Q: The target is a bacterial ModE family transcriptional regulator, with this sequence: MRCEIRLLLYDPAGRPFMGVGTLWLLQRIDALASVRQAALDMEMSYPKALRMIQQLENQLGQPVVVRTRGGRAHGGAVLTPFGRGFVEGYIQLIHELQDTADARISGFIRPPG

The starting binder is a nanobody, numbered sequentially along its chain: QVQLVESGGGLVQAGGSLRLSCAASESILRFMLMGWFRQAPGPEREFVATIYIASGITYYRNSVKGRFTISRDNAKNTVYLQMNNMKPEDTAVYYCAAYRFDRSTGTIRPAYWGQGTQVTVSS

Backbone model:
């Protein structure tokens, strides 16, 4: 048996603004240095990717992604130091919750002998 | 089509070390997460370790923490598992996996698997 922890963060209106989809997007931006390329890789529209980033930034009160300027008119993007720290902290929290679940869950789902 | 090929398995004495490699047929930067699983005799394949390809953040099964190290080399499209201080209970077929985002469930799950490599730890 395998347990998987899913962590969703919700705004006051009850809408999710952070979860595995946004985590995946941020990790792809980090890897590809481009929001457009990250969105394409996820089969997501560029406007949707921007809205996900904006939603996250609004709730956190800090920029998470910042545009970079190339020598040509192309723009890339990178995670801000705050954004990298947030991503790392989110992943670490999931790992801690996963460890707790793994230690506990078999004790209450097994039938008594 | 993604193909993953494990190598480096074999026989090792208890207390010894072994390094597994998993070579991908394309850039591993296409994956968010890669990892290792193992299957001893029996039906269950158990989690061993994962690594986020972009950030390098790792996660380990408790029983291997401090003994095993997962790493990646993006230039070689390869993920490694360094296994130190090996114990007979580490004996298993070890599988490399690459994860994908499952839009229908909103989760990340192992989707691409290697063929497996046998690791045997003798006492």

A: All structures and binding outcomes here are computed predictions, and none comes from an experiment.

Q: The first design is Arg100→Asp in the binder's CDR3, where the arginine only grazes target Trp24. How does this affect the favourability of binding?

A: It is predicted to go down. Aspartate still grazes Trp24, while binder Tyr59 loses its packing against target Asp99. The charge reversal may act indirectly, and the start remains the running best.

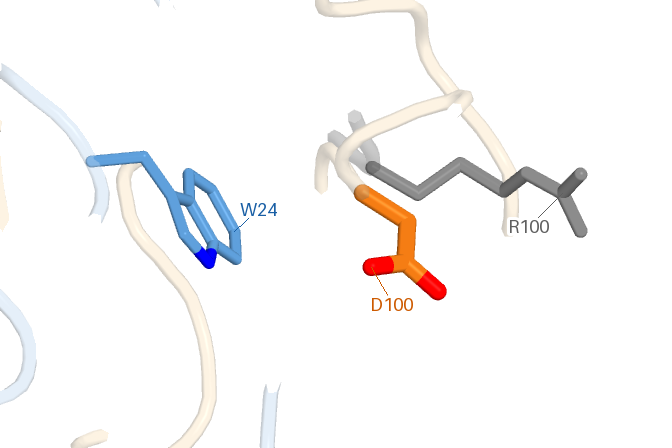
Arg100→Asp beside target Trp24, with the old side chain gray, the new one orange and target residues blue. Only one of the repeated predictions is pictured each time, with dashes for its possible hydrogen bonds; some don't hold up in repeat predictions, and the text doesn't count them.

Q: In CDR2, Tyr59 packs against target His95, Gln98 and Asp99, and hydrogen-bonds to Asp99. What consequence does Tyr59→Gln have?

A: Predicted binding becomes far weaker, with no reliable pose. Glutamine can hydrogen-bond, but probably cannot replace the broad ring lying against this helix.

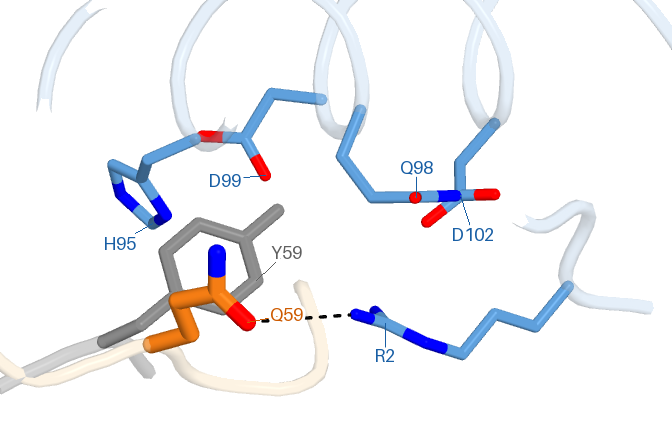
Tyr59→Gln with target His95, Gln98 and Asp99.

Q: The binder's Tyr99, in CDR3, just brushes target Trp24. Is Tyr99→Trp likely to be harmful?

A: Yes, likely harmful. Tryptophan finds no stable contact, and binder Lys65 loses its salt bridge to target Asp99, though binder Tyr52 gains contacts. Position 99 may influence how the binder sits.

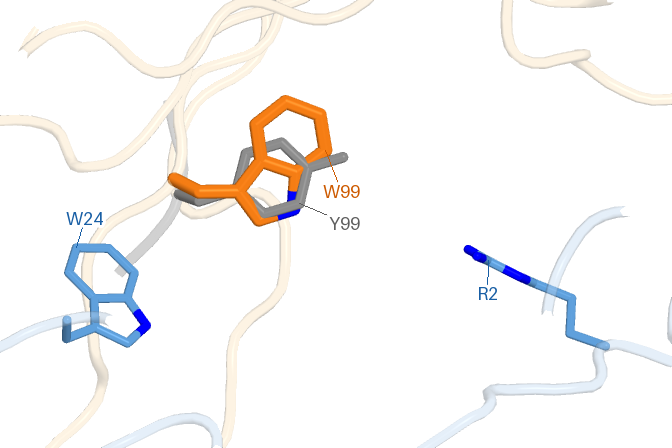
Tyr99→Trp with target Arg2 and Trp24.

Q: Next is Arg30→Lys + Tyr52→Gly + Ile108→Arg. Arg30 in CDR1 skims target Arg28 and Asp41, Tyr52 in CDR2 rests on target Ile91, and Ile108 in CDR3 meets target Val20 and Trp24. Does the binder bind more or less avidly?

A: Far less avidly, it seems, as no dependable pose is predicted. Removing a ring and putting charge against a hydrophobic patch are both plausible costs, but they cannot be separated here.

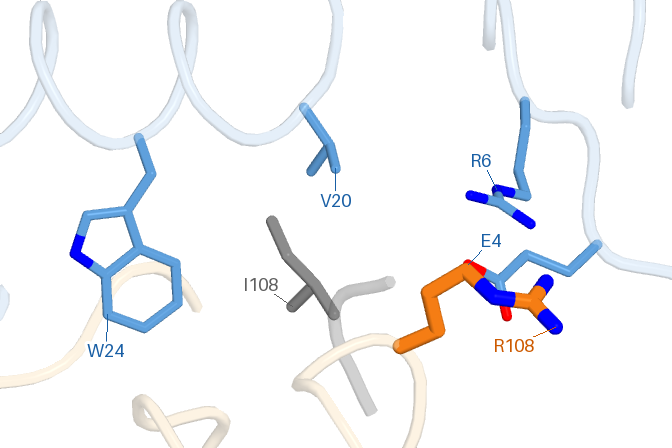
Ile108→Arg, laid onto the earlier design's pose, near target Val20 and Trp24.

Q: How would you rate Ile108→Met alone for affinity, given isoleucine's contacts with target Val20 and Trp24?

A: Negative, by prediction. Methionine keeps Val20 but loses Trp24. A compact, branched side chain may fit this patch better than a flexible one. The start is still the running best.

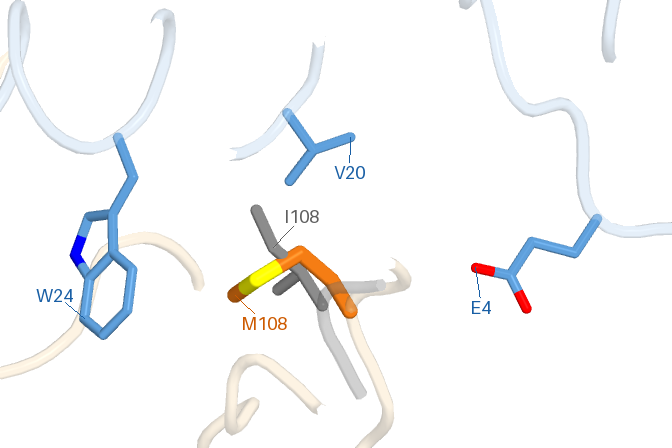
Ile108→Met with target Val20 and Trp24.

Q: Consider Ile57→Pro + Phe101→Tyr + Arg103→Met. Ile57 in CDR2 contacts target Glu88 and Ile91. In CDR3, Phe101 covers target Val20, Gly21 and Trp24, and Arg103 grazes target Glu43. What happens to the favourability of binding?

A: It is predicted to go up, making this the running best. Tyr101 preserves the ring's contacts, Pro57 keeps only Ile91, and Met103 brushes target Lys48. Binder Met32 gains target Val20 and binder Ser55 hydrogen-bonds to target Gln27, although binder Ile108 loses Trp24. Removing a positive charge near Lys48 might help, but no single mutation can be credited.

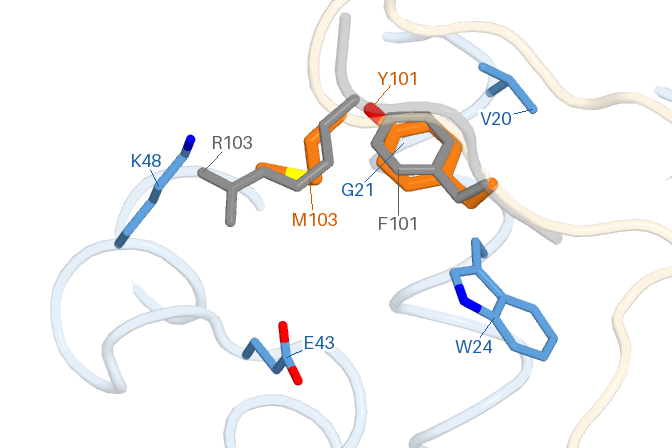
Phe101→Tyr and Arg103→Met with target Val20, Gly21, Trp24, Glu43 and Lys48.

Q: In this running best, binder Tyr99 has no lasting contact with the target. What does Tyr99→Ile do to binding?

A: Binding is predicted to become far weaker, and the pose is uncertain. Target contacts do not explain this, though the residue may help shape CDR3.

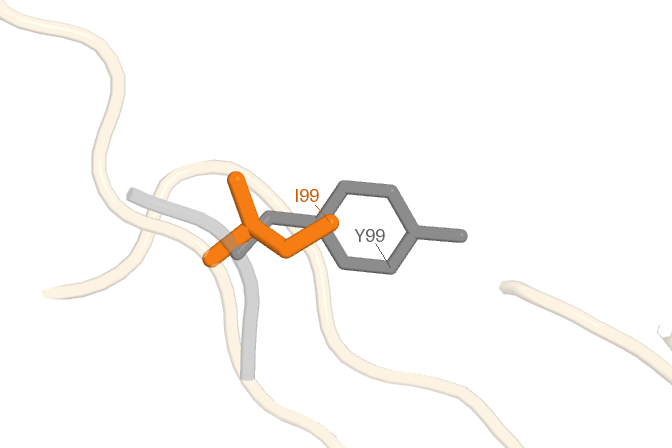
Tyr99→Ile, laid onto the earlier design's pose, with no target residue close enough to draw.

Q: Now comes Leu33→Ser + Pro57→Ile + Tyr99→Ile. Neither Leu33 in CDR1 nor Tyr99 steadily touches the target, while Pro57 sits on target Ile91. Is this likely to be harmful?

A: No, likely beneficial, and it becomes the running best. The restored Ile57 regains target Glu88. Binder Tyr52 now packs on target Gln27 and hydrogen-bonds to target His95, and the backbone of binder Thr58 bonds to target Gln92. Ser33 and Ile99 make no steady contact. Since Tyr99→Ile fared badly alone, its effect apparently depends on the accompanying mutations.

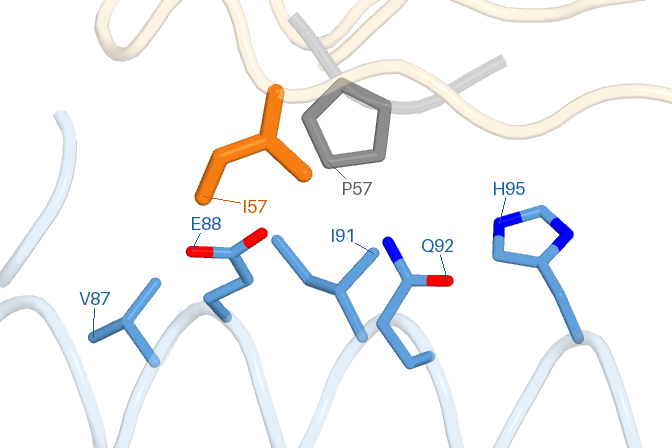
Pro57→Ile with target Val87, Glu88, Ile91, Gln92 and His95.

Q: Ala54 in CDR2 lies against target Gln27. In CDR3, Tyr101 covers target Val20, Gly21, Trp24 and Met42, and Arg109 skims target Glu4. After Ala54→Gly + Tyr101→Leu + Arg109→Lys, is binding more or less avid?

A: Much less avid, the prediction suggests. Leu101 keeps only Val20 and Trp24, Gly54 merely brushes the target, and Lys109 has no stable contact. Leucine may cover this patch less well than a flat ring, and glycine may loosen CDR2, but neither is tested alone.

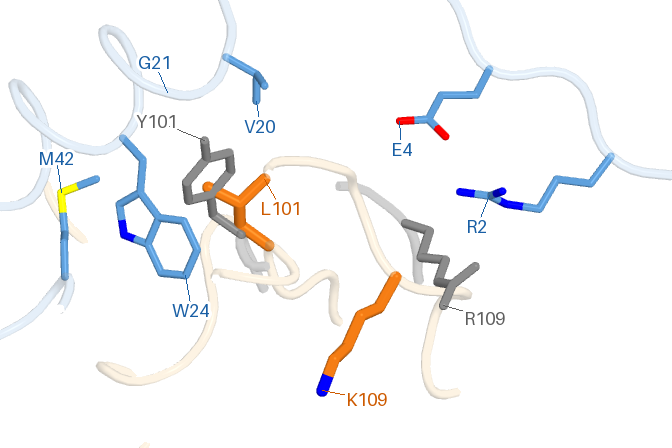
Tyr101→Leu and Arg109→Lys with target Glu4, Val20, Gly21, Trp24 and Met42.

Q: Thr107 in CDR3 lightly touches target Arg6. Is Thr107→Gln positive, negative or null for affinity?

A: Null, most likely, so it is not kept. The longer glutamine packs against Arg6, but this peripheral contact seems to add little.

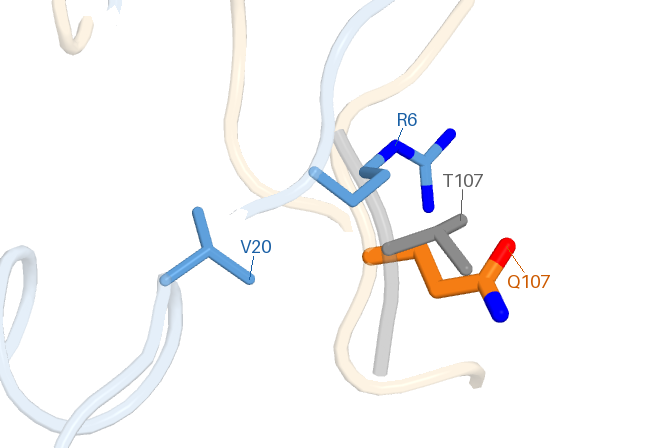
Thr107→Gln with target Arg6 and Val20.

Q: Thr58 in CDR2 hydrogen-bonds through its backbone to target Gln92. How does Thr58→Ser affect the favourability of binding?

A: It is essentially unaffected in the prediction, and threonine stays. Serine makes the same bond, which presumably has no need of threonine's methyl group.

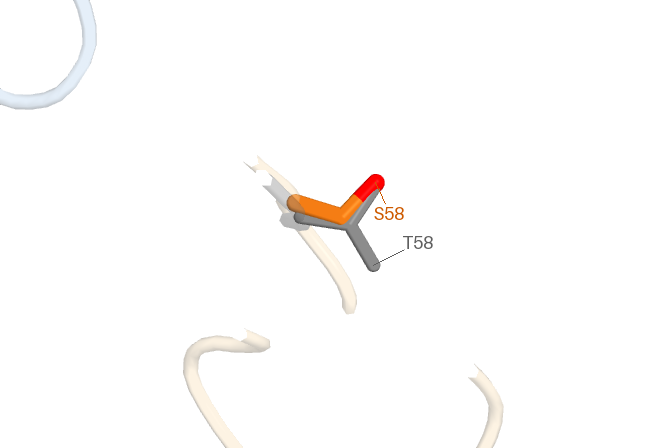
Thr58→Ser, with no target residue close enough to draw.

Q: What follows from Arg109→Lys by itself, where the arginine only grazes target Glu4?

A: Predicted binding is about unchanged, and the running best stands. Lysine keeps the charge but has no steady contact. This suggests the earlier triple mutant suffered mainly from its changes at 54 or 101.

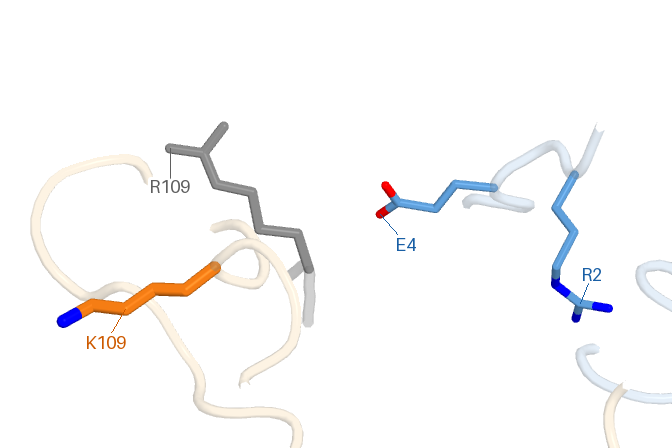
Arg109→Lys with target Arg2 and Glu4.

Q: Take Ala54→Ser + Tyr59→Phe + Pro110→Arg. Ala54 touches target Gln27, and Pro110 in CDR3 brushes target Arg2. Tyr59 lies on target His95, Glu96 and Asp99, hydrogen-bonding to the last. Is harm likely?

A: Yes, binding is expected to weaken. Phe59 packs on target Ile91, Gln92 and His95, without the bond to Asp99, and binder Thr58 loses its bond to Gln92. Ser54 adds a hydrogen bond to target Asp30, while Arg110 finds no steady partner. The missing tyrosine hydroxyl is a plausible cause, though it is not isolated.

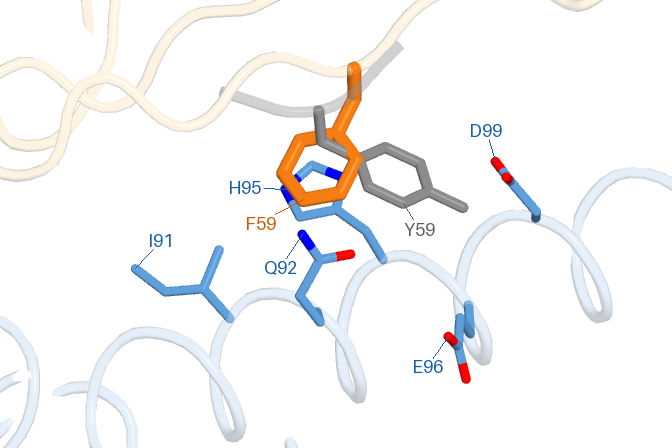
Tyr59→Phe with target Ile91, Gln92, His95, Glu96 and Asp99.

Q: Ser55 in CDR2 barely reaches target Gln27 and Asp30. After Ser55→Pro, does the binder hold on more or less avidly?

A: More avidly, by prediction, and this becomes the running best. Proline itself only grazes target Asp30 and Arg84. Binder Met32 regains packing on target Leu23 and forms a backbone hydrogen bond to Gln27, while binder Tyr52 and Ala54 stop packing on Gln27. Proline may stiffen CDR2 in a useful shape, enough to offset binder Arg30 approaching the like-charged target Arg28.

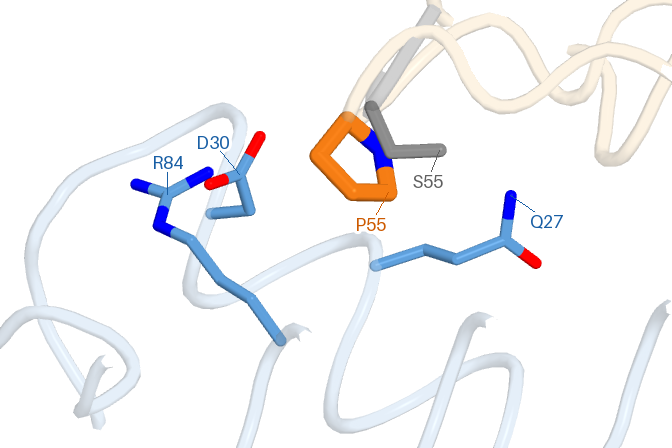
Ser55→Pro with target Gln27, Asp30 and Arg84.

Q: Tyr59 now spans target Gln92, His95, Glu96 and Asp99, still hydrogen-bonding to Asp99. How does Tyr59→Arg rate for affinity?

A: Strongly negative, as modelled. Arginine forms salt bridges with target Asp99 and Asp102 and packs on His95 and Gln98. However, binder Tyr52 loses its bond to His95, and binder Ala54 loses its packing on target Asp30 and Ala31. Complementary charge apparently cannot replace the fit of tyrosine.

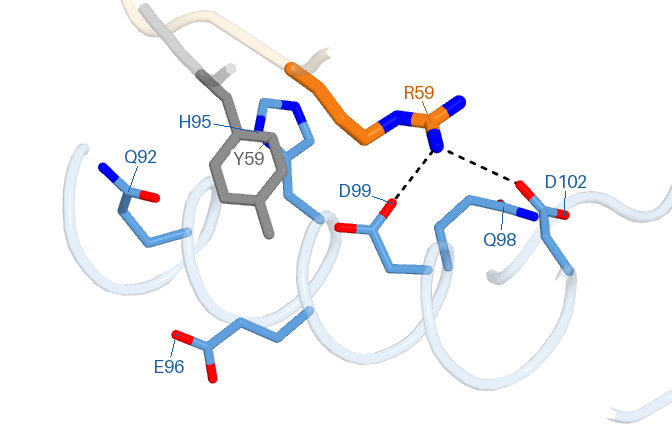
Tyr59→Arg with target Gln92, His95, Glu96, Gln98, Asp99 and Asp102.

Q: Met32 in CDR1 packs against target Val20, Leu23 and Trp24, with its backbone bonded to Gln27. Tyr52 rests on target Ile91 and His95, bonding to His95, and Tyr101 covers target Val20, Gly21 and Trp24. How does Met32→Phe + Tyr52→Asn + Tyr101→Ile affect the favourability of binding?

A: It is predicted to drop sharply, leaving no trustworthy pose. Two contacting rings disappear and a rigid one replaces the adaptable methionine. Any of these could spoil the fit.

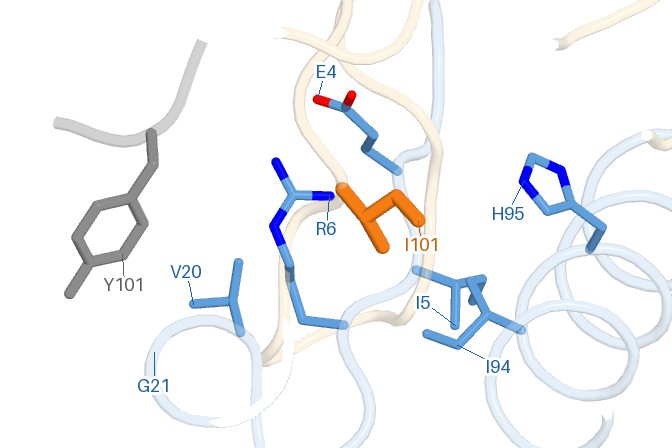
Tyr101→Ile, laid onto the earlier design's pose, near target Val20, Gly21, Ile94 and His95.

Q: Which design is best overall?

A: The one produced by Ser55→Pro, which is predicted to bind far better than the start, with a confidently modelled interface. It carries Leu33→Ser + Ser55→Pro + Tyr99→Ile + Phe101→Tyr + Arg103→Met, with position 57 back to isoleucine.

Its sequence is: QVQLVESGGGLVQAGGSLRLSCAASESILRFMSMGWFRQAPGPEREFVATIYIAPGITYYRNSVKGRFTISRDNAKNTVYLQMNNMKPEDTAVYYCAAIRYDMSTGTIRPAYWGQGTQVTVSS

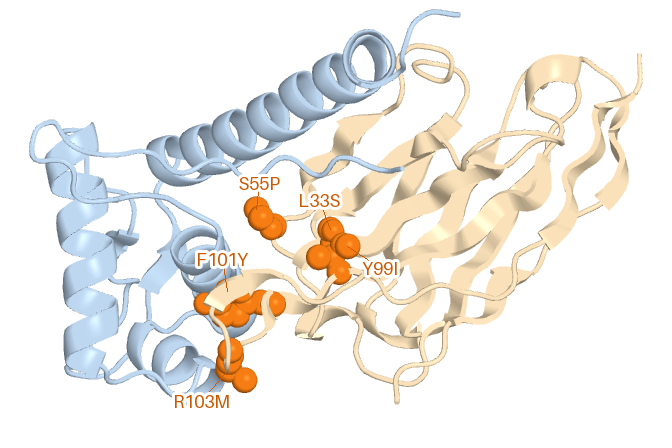
The final complex, with the target pale blue, the binder pale orange and side chains that differ from the start as orange spheres.

Q: What does this target want from a binder?

A: The predictions favor covering two helical surfaces. The patch around target Val20, Gly21, Leu23 and Trp24 suits hydrophobic binder side chains: methionine at 32, an aromatic ring at 101 and isoleucine at 108. Met103 extends this cover to target Met42 and Glu43.

Along the helix from target Val87 to Asp99, they favor binder Ile57 against Val87, Glu88 and Ile91, and tyrosines at 52 and 59, which pair ring packing with hydrogen bonds to His95 and Asp99 respectively. Tyr59 has the clearest support, since every design replacing it fares worse. Proline at binder position 55 helps, perhaps by shaping CDR2, and binder backbone bonds to target Gln27, Arg28 and Gln92 complete the fit.

The predictions argue against giving up the rings at binder positions 52, 59 and 101, although 52 and 101 lose theirs only alongside other mutations. They also disfavor aspartate at 100 and methionine at 108. Mild substitutions at 58, 107 and 109 change little, whereas binder position 99 is sensitive to context despite having hardly any contact with the target.